# Substitutions in an antibody Fv against a bacterial DUF718 protein

The target was a bacterial DUF718 domain-containing protein: MPKFSNVVRCQVKPDAHEAFMAAFDDGPSYPGLQSQFVIKTGEHTYCSCGIWESEEALVAARPQMIGFLDTIRGLLVELSPELGLTDPVSGTVIYEEGLS

The starting Fv, with heavy and light chains each numbered sequentially, was: VH: EVQLVQSGAEVKKPGESLKISCKASGYNLAALWIGWVRQMPGKGLEWMGIILIHGSDIRYSPSFQGQVTISADKSISTAYLQWSSLKASDTAMYYCARLRKRDYALDYWGQGTLVTVSS VL: DIQMTQSPSSLSASVGDRVTITCQASQDNGFGYNWYQQKPGKAPKLLIYDASTLQTGVPSRFSGSGSGTDFTLTISSLQPEDIATYYCQQGYYELRITFGQGTKVEIK

The two are predicted to dock like this:
């Protein structure tokens, strides 16, 4: 039963960093989401990462995930005309090492 | 935890303007979404629209687009609902409520503002 | 355009009765599926969220269930203080929210 991961790149408006970080206070919490973290990749750029028990779990959560994204769209800057506000990728976890 | 305190009851005449308020206090107000709900006498709950207190993101229910103005002053954590010209049919209880981003649950509610519009 | 149809519109039951209120969404692409209690003269209060999760502080006689388009609120043993109007609600894209029309619960 392979885990599944989704990764979403985005850029936050210069004056919206506090609101962006605060949005996760009551943000994603979905059945089958095992861990989630956000990394800061630049001055205004971030990458949200999720680890799911399965692809099916992520697919079942998609309506609610889009609903959450809708609550933060106003905090984001368009990455490009081609990409829009976010740059999502997802895939099967093919390597994982527990380094406890 | 979030507390929402609304402005007091209003008695108005048709044609008058009105602005009612919903002041938030508590934790993590920077990402706060405050929605407005109308309840006409003896009727159910009607979604009017919602605002992100931090900024410029406002969404109206189609039935209320152009009928009211929703606004906020983030410096005092306050959302507003405003009419430029009241009608008798605007007589209702108006609630504000915090929207939870994860499930769109309305988990904190203001006490309500009764608006009475009569000649 | 998204509608939630709640039934019954009203009901009358005795203390101790099992009460069931149903709600049907017009489309199956929503989320949340939350339930509220509104006692006379008071603001609504969240009871259940995500179809089945009990809000903190809500008595355990309340429960929720359902999936797809059909959702149910159950009161396992009706109490006098449960006299209220109950509303279901769903979330949908672009911050849209829809309430059911309400179910008024009274004691016989």
């Amino acid at each position: 039963m392979p885990k599944f991961s989704n990764v979403v790149r985005c850029q936050v408006k210069p004056d919206a960093h506090e609101a962006f970080m605060a949005a996760f206070d009551d943000g994603p919490s979905y059945p089958g989401l095992q861990s989630q973290f956000v990394i800061k990749t630049g001055e205004h750029t971030y990458c949200s990462c999720g680890i799911w028990e399965s692809e099916e779990a992520l697919v079942a959560a998609r309506p609610q995930m889009i609903g959450f994204l809708d609550t933060i769209r106003g905090l984001l800057v368009e990455l490009s005309p081609e990409l829009g506000l976010t740059d999502p990728v997802s895939g099967t976890v093919i390597y994982e090492e527990g380094l406890s | 935890e979030v507390q929402l305190v609304q402005s007091g009851a209003e008695v108005k005449k048709p044609g008058e303007s009105l602005k009612i308020s919903c002041k938030a206090s508590g934790y993590n107000l920077a990402a706060l979404w405050i929605g407005w709900v109308r309840q006409m006498p003896g009727k159910g709950l009607e979604w009017m629209g919602i605002i992100l207190i931090h900024g410029s993101d406002i969404r109206y229910s189609p039935s209320f687009q152009g009928q009211v103005t929703i606004s906020a002053d983030k410096s005092i954590s306050t959302a507003y609902l405003q009419w430029s010209s009241l009608k008798a049919s605007d007589t209702a209880m108006y609630y504000c409520a915090r929207l939870r981003k994860r499930d769109y649950a309305l988990d904190y509610w203001g006490q309500g503002t009764l608006v009475t519009v009569s000649s | 355009d998204i509608q939630m149809t709640q039934s019954p519109s009203s009901l009358s039951a005795s203390v101790g009765d099992r009460v069931t209120i149903t709600c049907q969404a017009s489309q199956d692409n929503g989320f949340g599926y939350n339930w509220y209690q509104q006692k006379p003269g008071k603001a609504p209060k969240l009871l259940i969220y995500d179809a089945s999760t009990l809000q903190t502080g809500v008595p355990s006689r309340f429960s929720g269930s359902g999936s797809g388009t059909d959702f149910t609120l159950t009161i396992s043993s009706l109490q006098p203080e449960d006299i209220a109007t109950y509303y279901c609600q769903q979330g949908y894209y672009e911050l849209r929210i829809t309430f059911g029309q309400g179910t008024k619960v009274e004691i016989k």

Every structure and binding outcome below came from prediction, and none was measured.

## Design 1: heavy G55V

Heavy G55, in CDR-H2, had no consistent contact with the target. In terms of predicted binding, G55V was an improvement over the starting Fv. The valine packed against target L75, probably covering a hydrophobic surface that glycine could not reach, although heavy A31 lost contact with target A19. This design became the template.

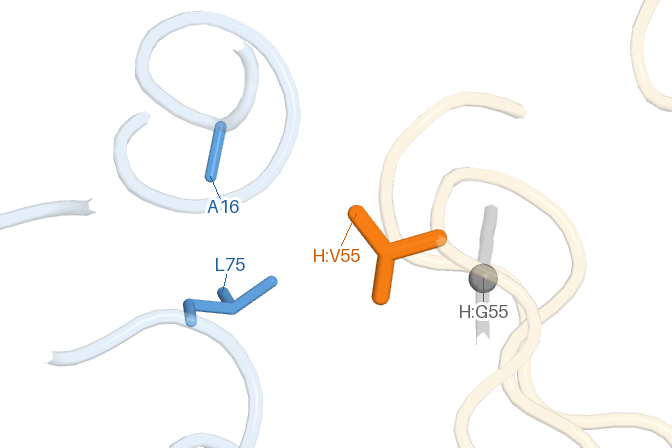
Heavy G55V near target A16 and L75, with the old residue in gray, the new side chain in orange and target residues in blue. The close-ups each come from a single predicted structure, whose polar contacts are dashed; the text follows the consensus of the predictions, so the two can differ.

## Design 2: heavy A31P and light F31K

Heavy A31 (CDR-H1) rested on target A22 and A23, and light F31 (CDR-L1) on target P63, Q64 and G67. Built from the template, this variant was predicted to be by far the weaker binder. It could not be placed reliably on the target. Proline may have distorted its loop, or lysine may have been a poor replacement for aromatic packing.

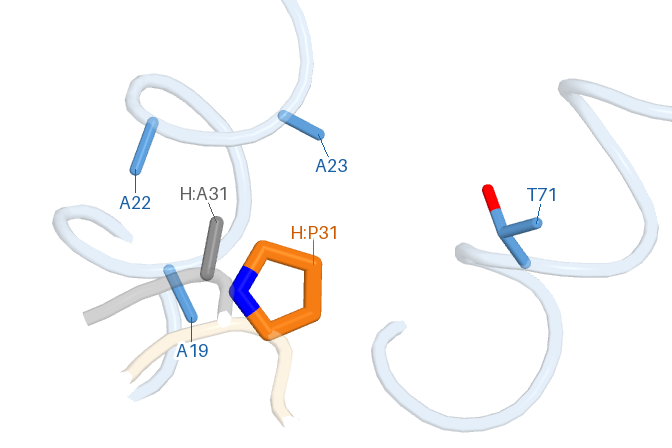
Heavy A31P with target A19, A22, A23 and T71.

## Design 3: heavy K101P and light Y93I/L95D

Heavy K101 (CDR-H3) lay against target A23, D26, F68 and T71, holding D26 through a salt bridge and a backbone hydrogen bond. In CDR-L3, light Y93 touched target P63 and I66, and light L95 touched target T71. Next to the template, the variant was predicted to bind far worse.

Proline kept F68 and T71 but lost A23 and D26. Light I93 only grazed target D70, and light D95 hydrogen-bonded to D70 through its backbone while bringing a like charge close. Lost charge pairing and added repulsion plausibly outweighed a new salt bridge from heavy R59 to D70.

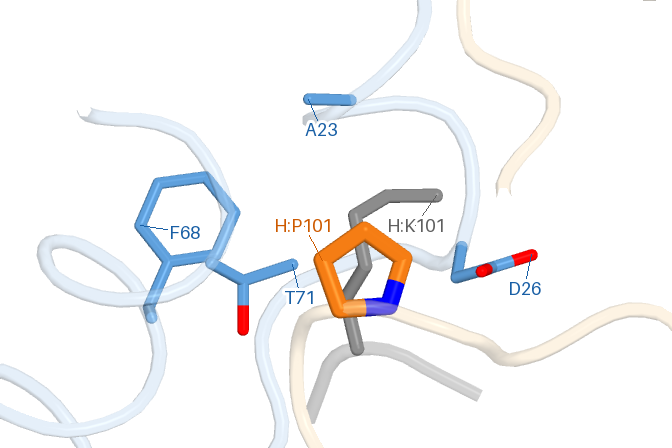
Heavy K101P with target A23, D26, F68 and T71.

## Design 4: heavy L99K

Heavy L99 (CDR-H3) made no stable target contact. With L99K, modelled binding appeared greatly diminished. The lysine brushed target T71 and heavy K101 gained a salt bridge to target D25, but heavy N28 lost its hydrogen bond to target A22 and heavy A31 left target A23. The leucine may have supported the loops from within.

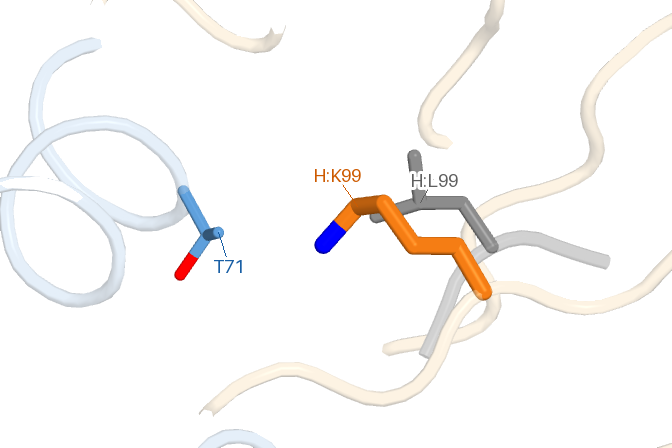
Heavy L99K with target T71.

## Design 5: heavy Y27L/R100G/K101W

Heavy Y27 (CDR-H1) hydrogen-bonded to target D25, while heavy R100 leaned on target D26 and heavy K101 paired with its charge. The prediction for Y27L/R100G/K101W: a much worse binder than the template.

Heavy L27 and G100 made no lasting contacts. Tryptophan retained the lysine's packing and added target I72, but lost the salt bridge and hydrogen bond to D26. Extra bulk apparently could not make up for the combined losses.

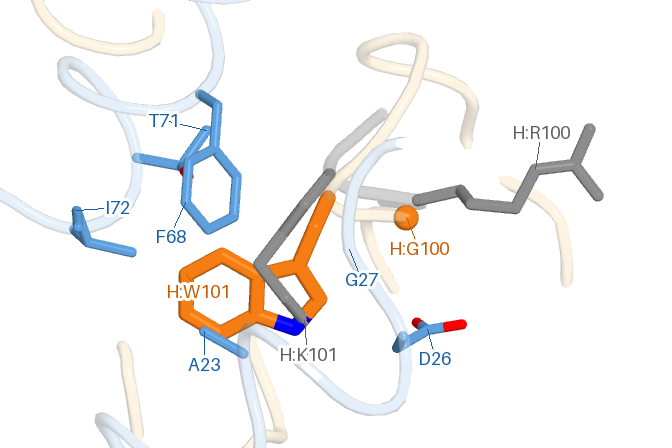
Heavy R100G/K101W with target A23, D26, F68, T71 and I72.

## Design 6: light E94Q

Light E94 (CDR-L3) hydrogen-bonded through its backbone to target D70. In predicted binding, E94Q was neither a gain nor a loss, and the template stayed. Glutamine made the same backbone bond, which probably explains why the side chain mattered little.

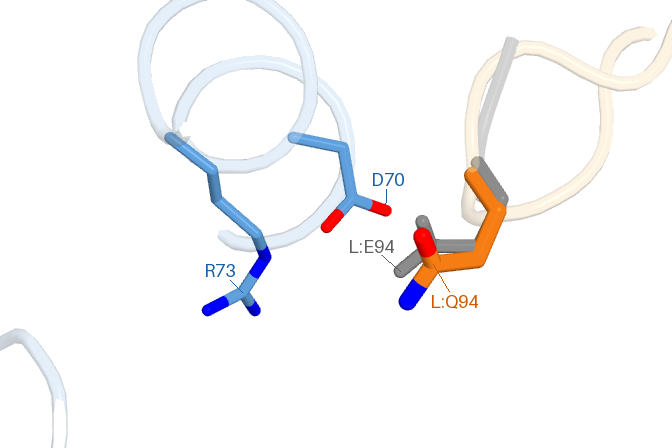
Light E94Q with target D70 and R73.

## Design 7: heavy N28L/Y104F and light F31L

Heavy N28 (CDR-H1) hydrogen-bonded to target D25 and the A22 backbone. Heavy Y104 (CDR-H3) bonded to the target G67 backbone and lay against G67 and T71, while light F31 covered target P63, Q64 and G67. Made from the template, this variant was computed to be the weaker binder.

Heavy L28 and F104 still touched D25 and G67 respectively, but without the hydrogen bonds. F104 also lost T71, and light L31 lost G67. These losses likely outweighed new contacts from heavy A30 and H54 to target A19 and D15.

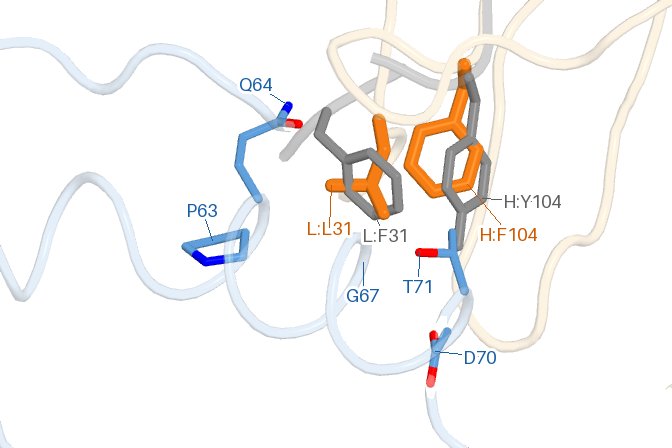
Light F31L and heavy Y104F with target P63, Q64, G67 and T71.

## Design 8: heavy K101R and light E94Q

Heavy K101 sat among target A23, D26, F68 and T71, and the light E94 backbone held target D70. Compared with the template, the variant was expected to bind better.

Arginine preserved the lysine's contacts, including the D26 salt bridge, and added hydrogen bonds to the side chain and backbone of T71. Heavy H54 and R102 also gained bonds to the target backbone at D15 and G27. Since light E94Q alone had been neutral, the likely cause was arginine's guanidinium group, which offers more hydrogen-bond donors at the same charge. Both substitutions entered the template.

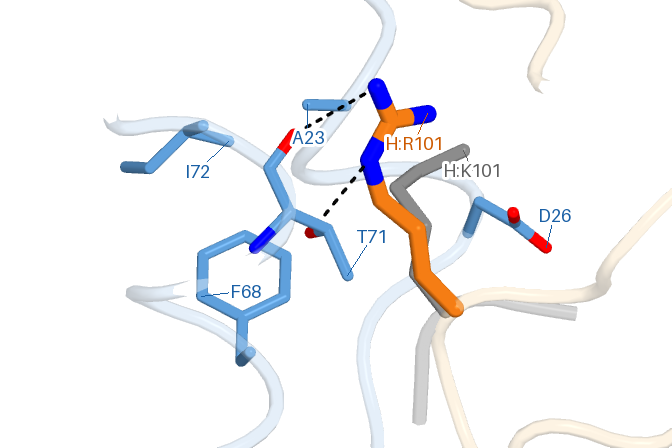
Heavy K101R with target A23, D26, F68 and T71.

## Design 9: heavy N28Q/A31L

In this template, heavy N28 only skimmed target A22, while heavy A31 sat against target A22 and A23. With N28Q/A31L present, predicted binding appeared sharply diminished. Glutamine found no steady partner, leucine touched the same alanines, and heavy R101 lost its bond to the target T71 backbone. Leucine may have been too bulky for this close approach, though it was not tried alone.

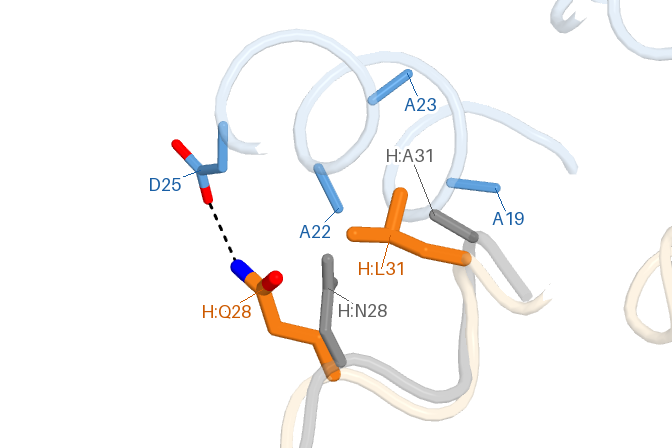
Heavy N28Q/A31L with target A19, A22, A23 and D25.

## Design 10: heavy L52D/D57S/R102F

In CDR-H2, heavy L52 touched target L75 and heavy D57 bonded to the target G74 backbone. Heavy R102 (CDR-H3) bonded to the backbones of target D26 and G27 and rested on G27 and P28. The computed result: a far worse binder than the template. No dependable complex emerged. Placing a carboxylate beside hydrophobic L75 was one possible cause, but the substitutions could not be separated.

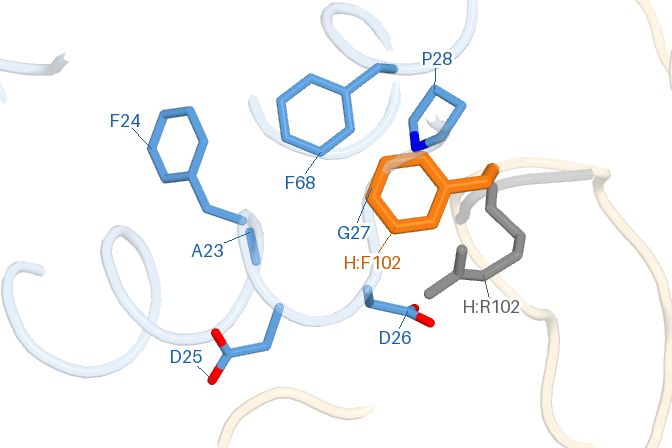
Heavy R102F overlaid on the earlier design's pose, near target D25, D26, G27 and P28.

## Design 11: heavy W33R and light N29T

Heavy W33 (CDR-H1) lay on target T71 and hydrogen-bonded to its backbone, whereas light N29 (CDR-L1) hardly reached target P63. For predicted binding, the pair was a large step backward from the template. The binding orientation was left uncertain. Losing the indole seemed the likelier cause, as flexible, charged arginine would struggle to reproduce its fit.

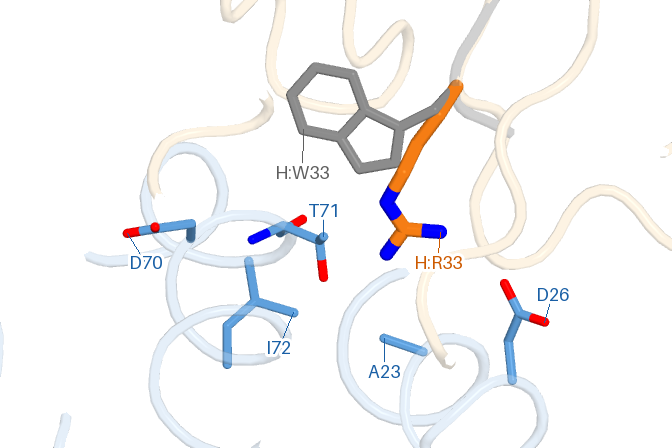
Heavy W33R overlaid on the earlier design's pose, near target D70, T71 and I72.

## Design 12: heavy R102S

Heavy R102 made a backbone-to-backbone hydrogen bond with target D26 and also contacted target G27 and P28. The R102S variant was modelled as neither stronger nor weaker than the template, which was retained. Serine kept the D26 bond and P28 contact but lost G27, and light F31 slipped off target Q64. The backbone seemed to do the main work here.

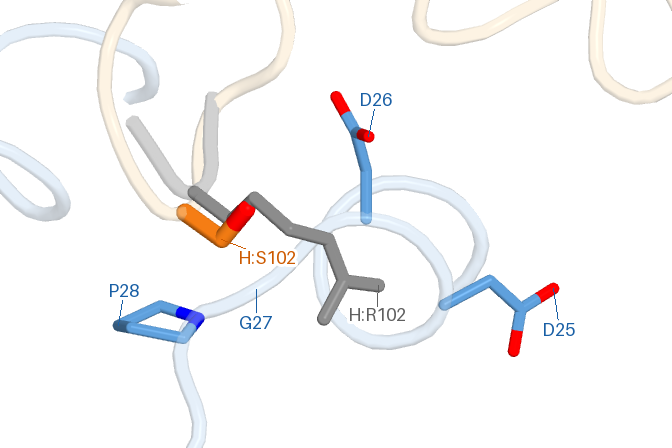
Heavy R102S with target D25, D26, G27 and P28.

## Design 13: heavy R101L

Heavy R101 linked target D26 and T71 through its salt bridge and hydrogen bonds. Next to the template, R101L was predicted to bind much worse.

Leucine kept the backbone bond to D26 and most of the packing, but lost the salt bridge, the T71 hydrogen bonds and target F68. Heavy W33 also lost its bond to T71, and heavy Y104 and light F31 stopped packing against target G67. This single substitution suggested that the site needed a positive hydrogen-bond donor as well as bulk.

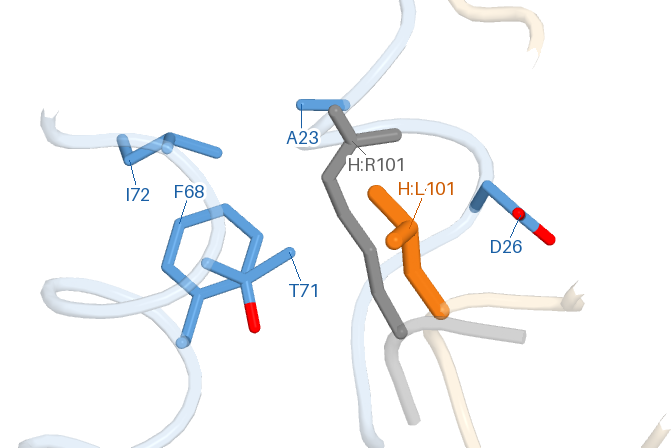
Heavy R101L with target A23, D26, F68 and T71.

## Design 14: heavy A30K and light Q94S

Heavy A30 (CDR-H1) touched target E18, and the light Q94 backbone bonded to target D70. With both substitutions, computed binding appeared unaffected, and neither was kept. Serine preserved the backbone bond, while lysine added target A19 and a salt bridge to E18. That bridge perhaps only repaid the cost of desolvating and ordering the lysine.

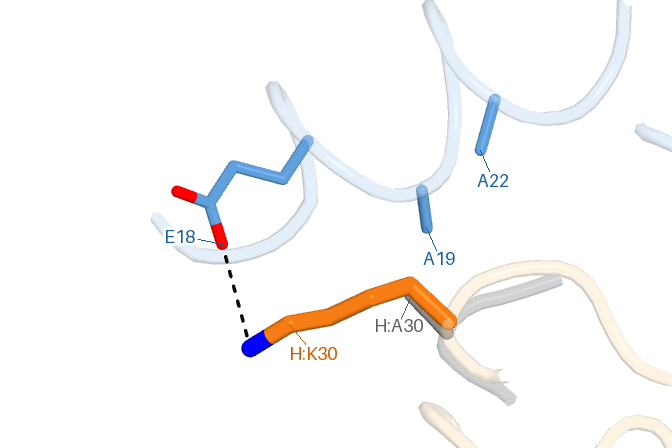
Heavy A30K with target E18, A19 and A22.

## Design 15: heavy V55G/R101P

Heavy V55 covered target L75, and heavy R101 engaged target A23, D26, F68 and T71. The prediction for V55G/R101P: a worse binder than the template. Glycine lost L75, as did heavy L52, and proline kept only packing against F68 and T71. Both substitutions probably contributed, although the contacts did not explain why the drop was milder than with R101L.

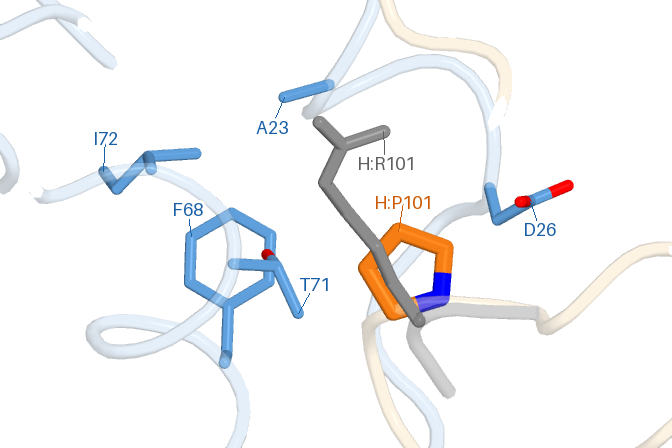
Heavy R101P with target A23, D26, F68 and T71.

## Design 16: heavy R101E/Y104W and light G30P

Heavy R101 paired with target D26, heavy Y104 lay on target G67 and T71, and light G30 (CDR-L1) grazed target P63. In modelled binding, this was a major step back from the template. No trustworthy arrangement was found. Glutamate would be expected to repel D26, though the larger ring and the rigid proline may also have interfered.

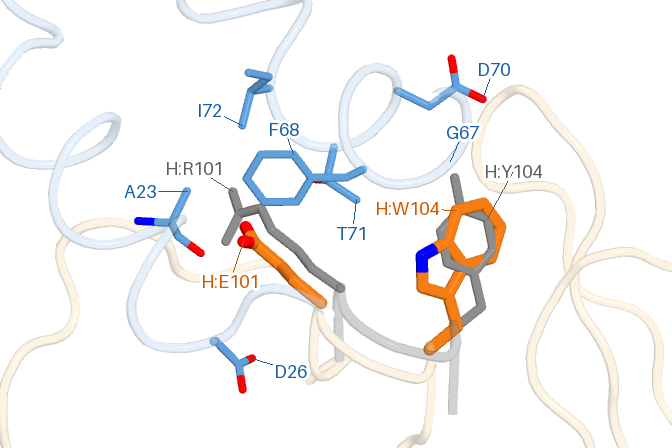
Heavy R101E/Y104W with target D26, G67, F68 and T71.

## Design 17: heavy R98S and light G30S

Heavy R98 (CDR-H3) and light G30 made only marginal contact with target D26 and P63 respectively. The variant was predicted to be no stronger or weaker than the template, which stayed. Neither serine engaged the target. Elsewhere, heavy K74 gained a salt bridge to target D15, while heavy R102 lost its bond to target G27, so peripheral changes may have balanced out.

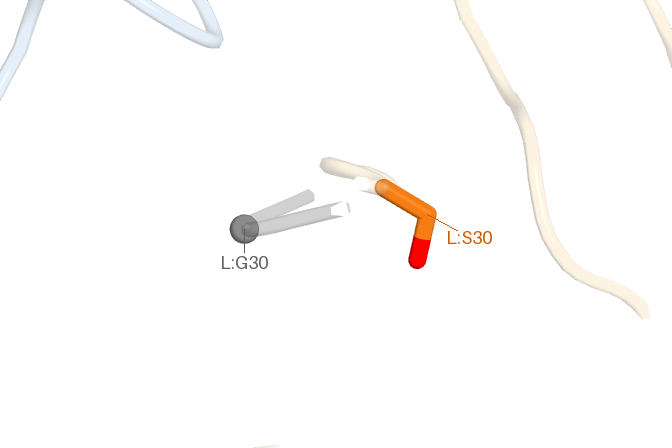
Light G30S, with the old binder overlaid on the new pose and no target residue near enough to draw.

## Design 18: heavy H54Y/R102S and light N29V

Heavy H54 (CDR-H2) bonded to the target D15 backbone and touched target A19. Heavy R102 contacted target D26, G27 and P28, and light N29 brushed target P63. Against the template, the variant was predicted to bind better, and all three substitutions were kept.

Tyrosine switched to target E18, packing against it and forming a hydrogen bond. Heavy S102 kept D26 and P28 and added a backbone bond to target Q64, while light V29 remained marginal. Heavy L52 and D57 lost packing on target L75 and G74, and heavy R101 lost its bond to the target T71 backbone. R102S alone had been neutral, making tyrosine a plausible contributor, but its effect was not isolated.

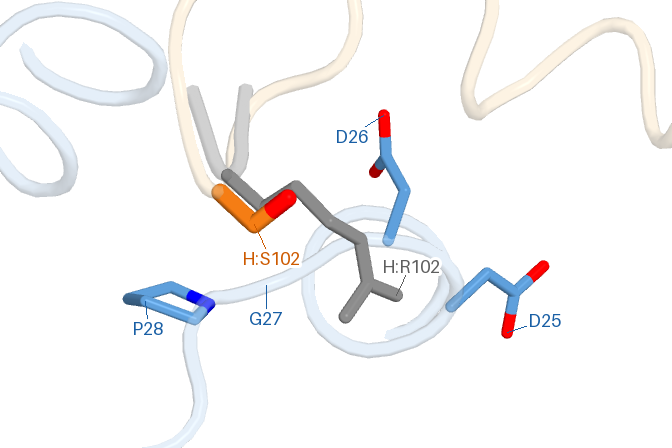
Heavy R102S beside target D25, D26, G27 and P28.

## What the predictions favored

Design 18 was the best overall, carrying heavy H54Y/G55V/K101R/R102S and light N29V/E94Q. It had a confidently modelled interface and was predicted to bind far better than the starting Fv.

Its sequence was: VH: EVQLVQSGAEVKKPGESLKISCKASGYNLAALWIGWVRQMPGKGLEWMGIILIYVSDIRYSPSFQGQVTISADKSISTAYLQWSSLKASDTAMYYCARLRRSDYALDYWGQGTLVTVSS VL: DIQMTQSPSSLSASVGDRVTITCQASQDVGFGYNWYQQKPGKAPKLLIYDASTLQTGVPSRFSGSGSGTDFTLTISSLQPEDIATYYCQQGYYQLRITFGQGTKVEIK

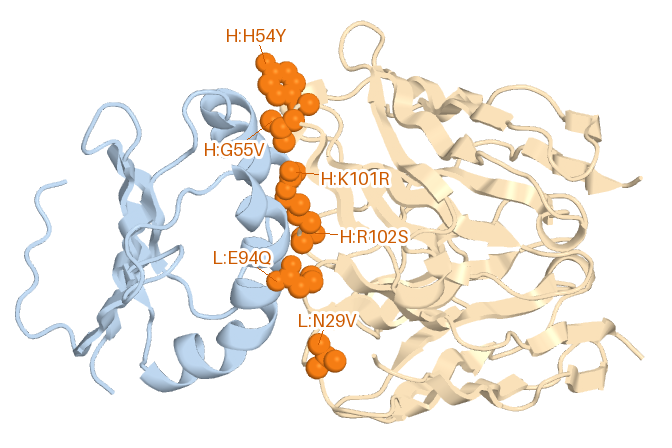
The final complex, with the target in pale blue, the binder in pale orange and side chains changed from the start as orange spheres.

The predictions most clearly favored a long, positive side chain at heavy 101, preferably arginine, linking target D26 to T71. They also favored hydrophobic valine at heavy 55 against target L75, and possibly tyrosine at heavy 54 against target E18.

On the weaker evidence of combined substitutions, they favored keeping aromatic heavy W33, heavy Y104 and light F31 along the target's P63 to T71 stretch, with light Y93 and L95 packing alongside. The same held for small heavy A31 and polar heavy N28 facing target A22 and D25. Heavy 102 and light 94 worked largely through their backbones and tolerated serine.

The predictions argued against nonpolar or acidic residues at heavy 101 and lysine at heavy 99. More tentatively, they disfavored proline or bulk at heavy 31 and new acidic side chains beside target D70 or L75.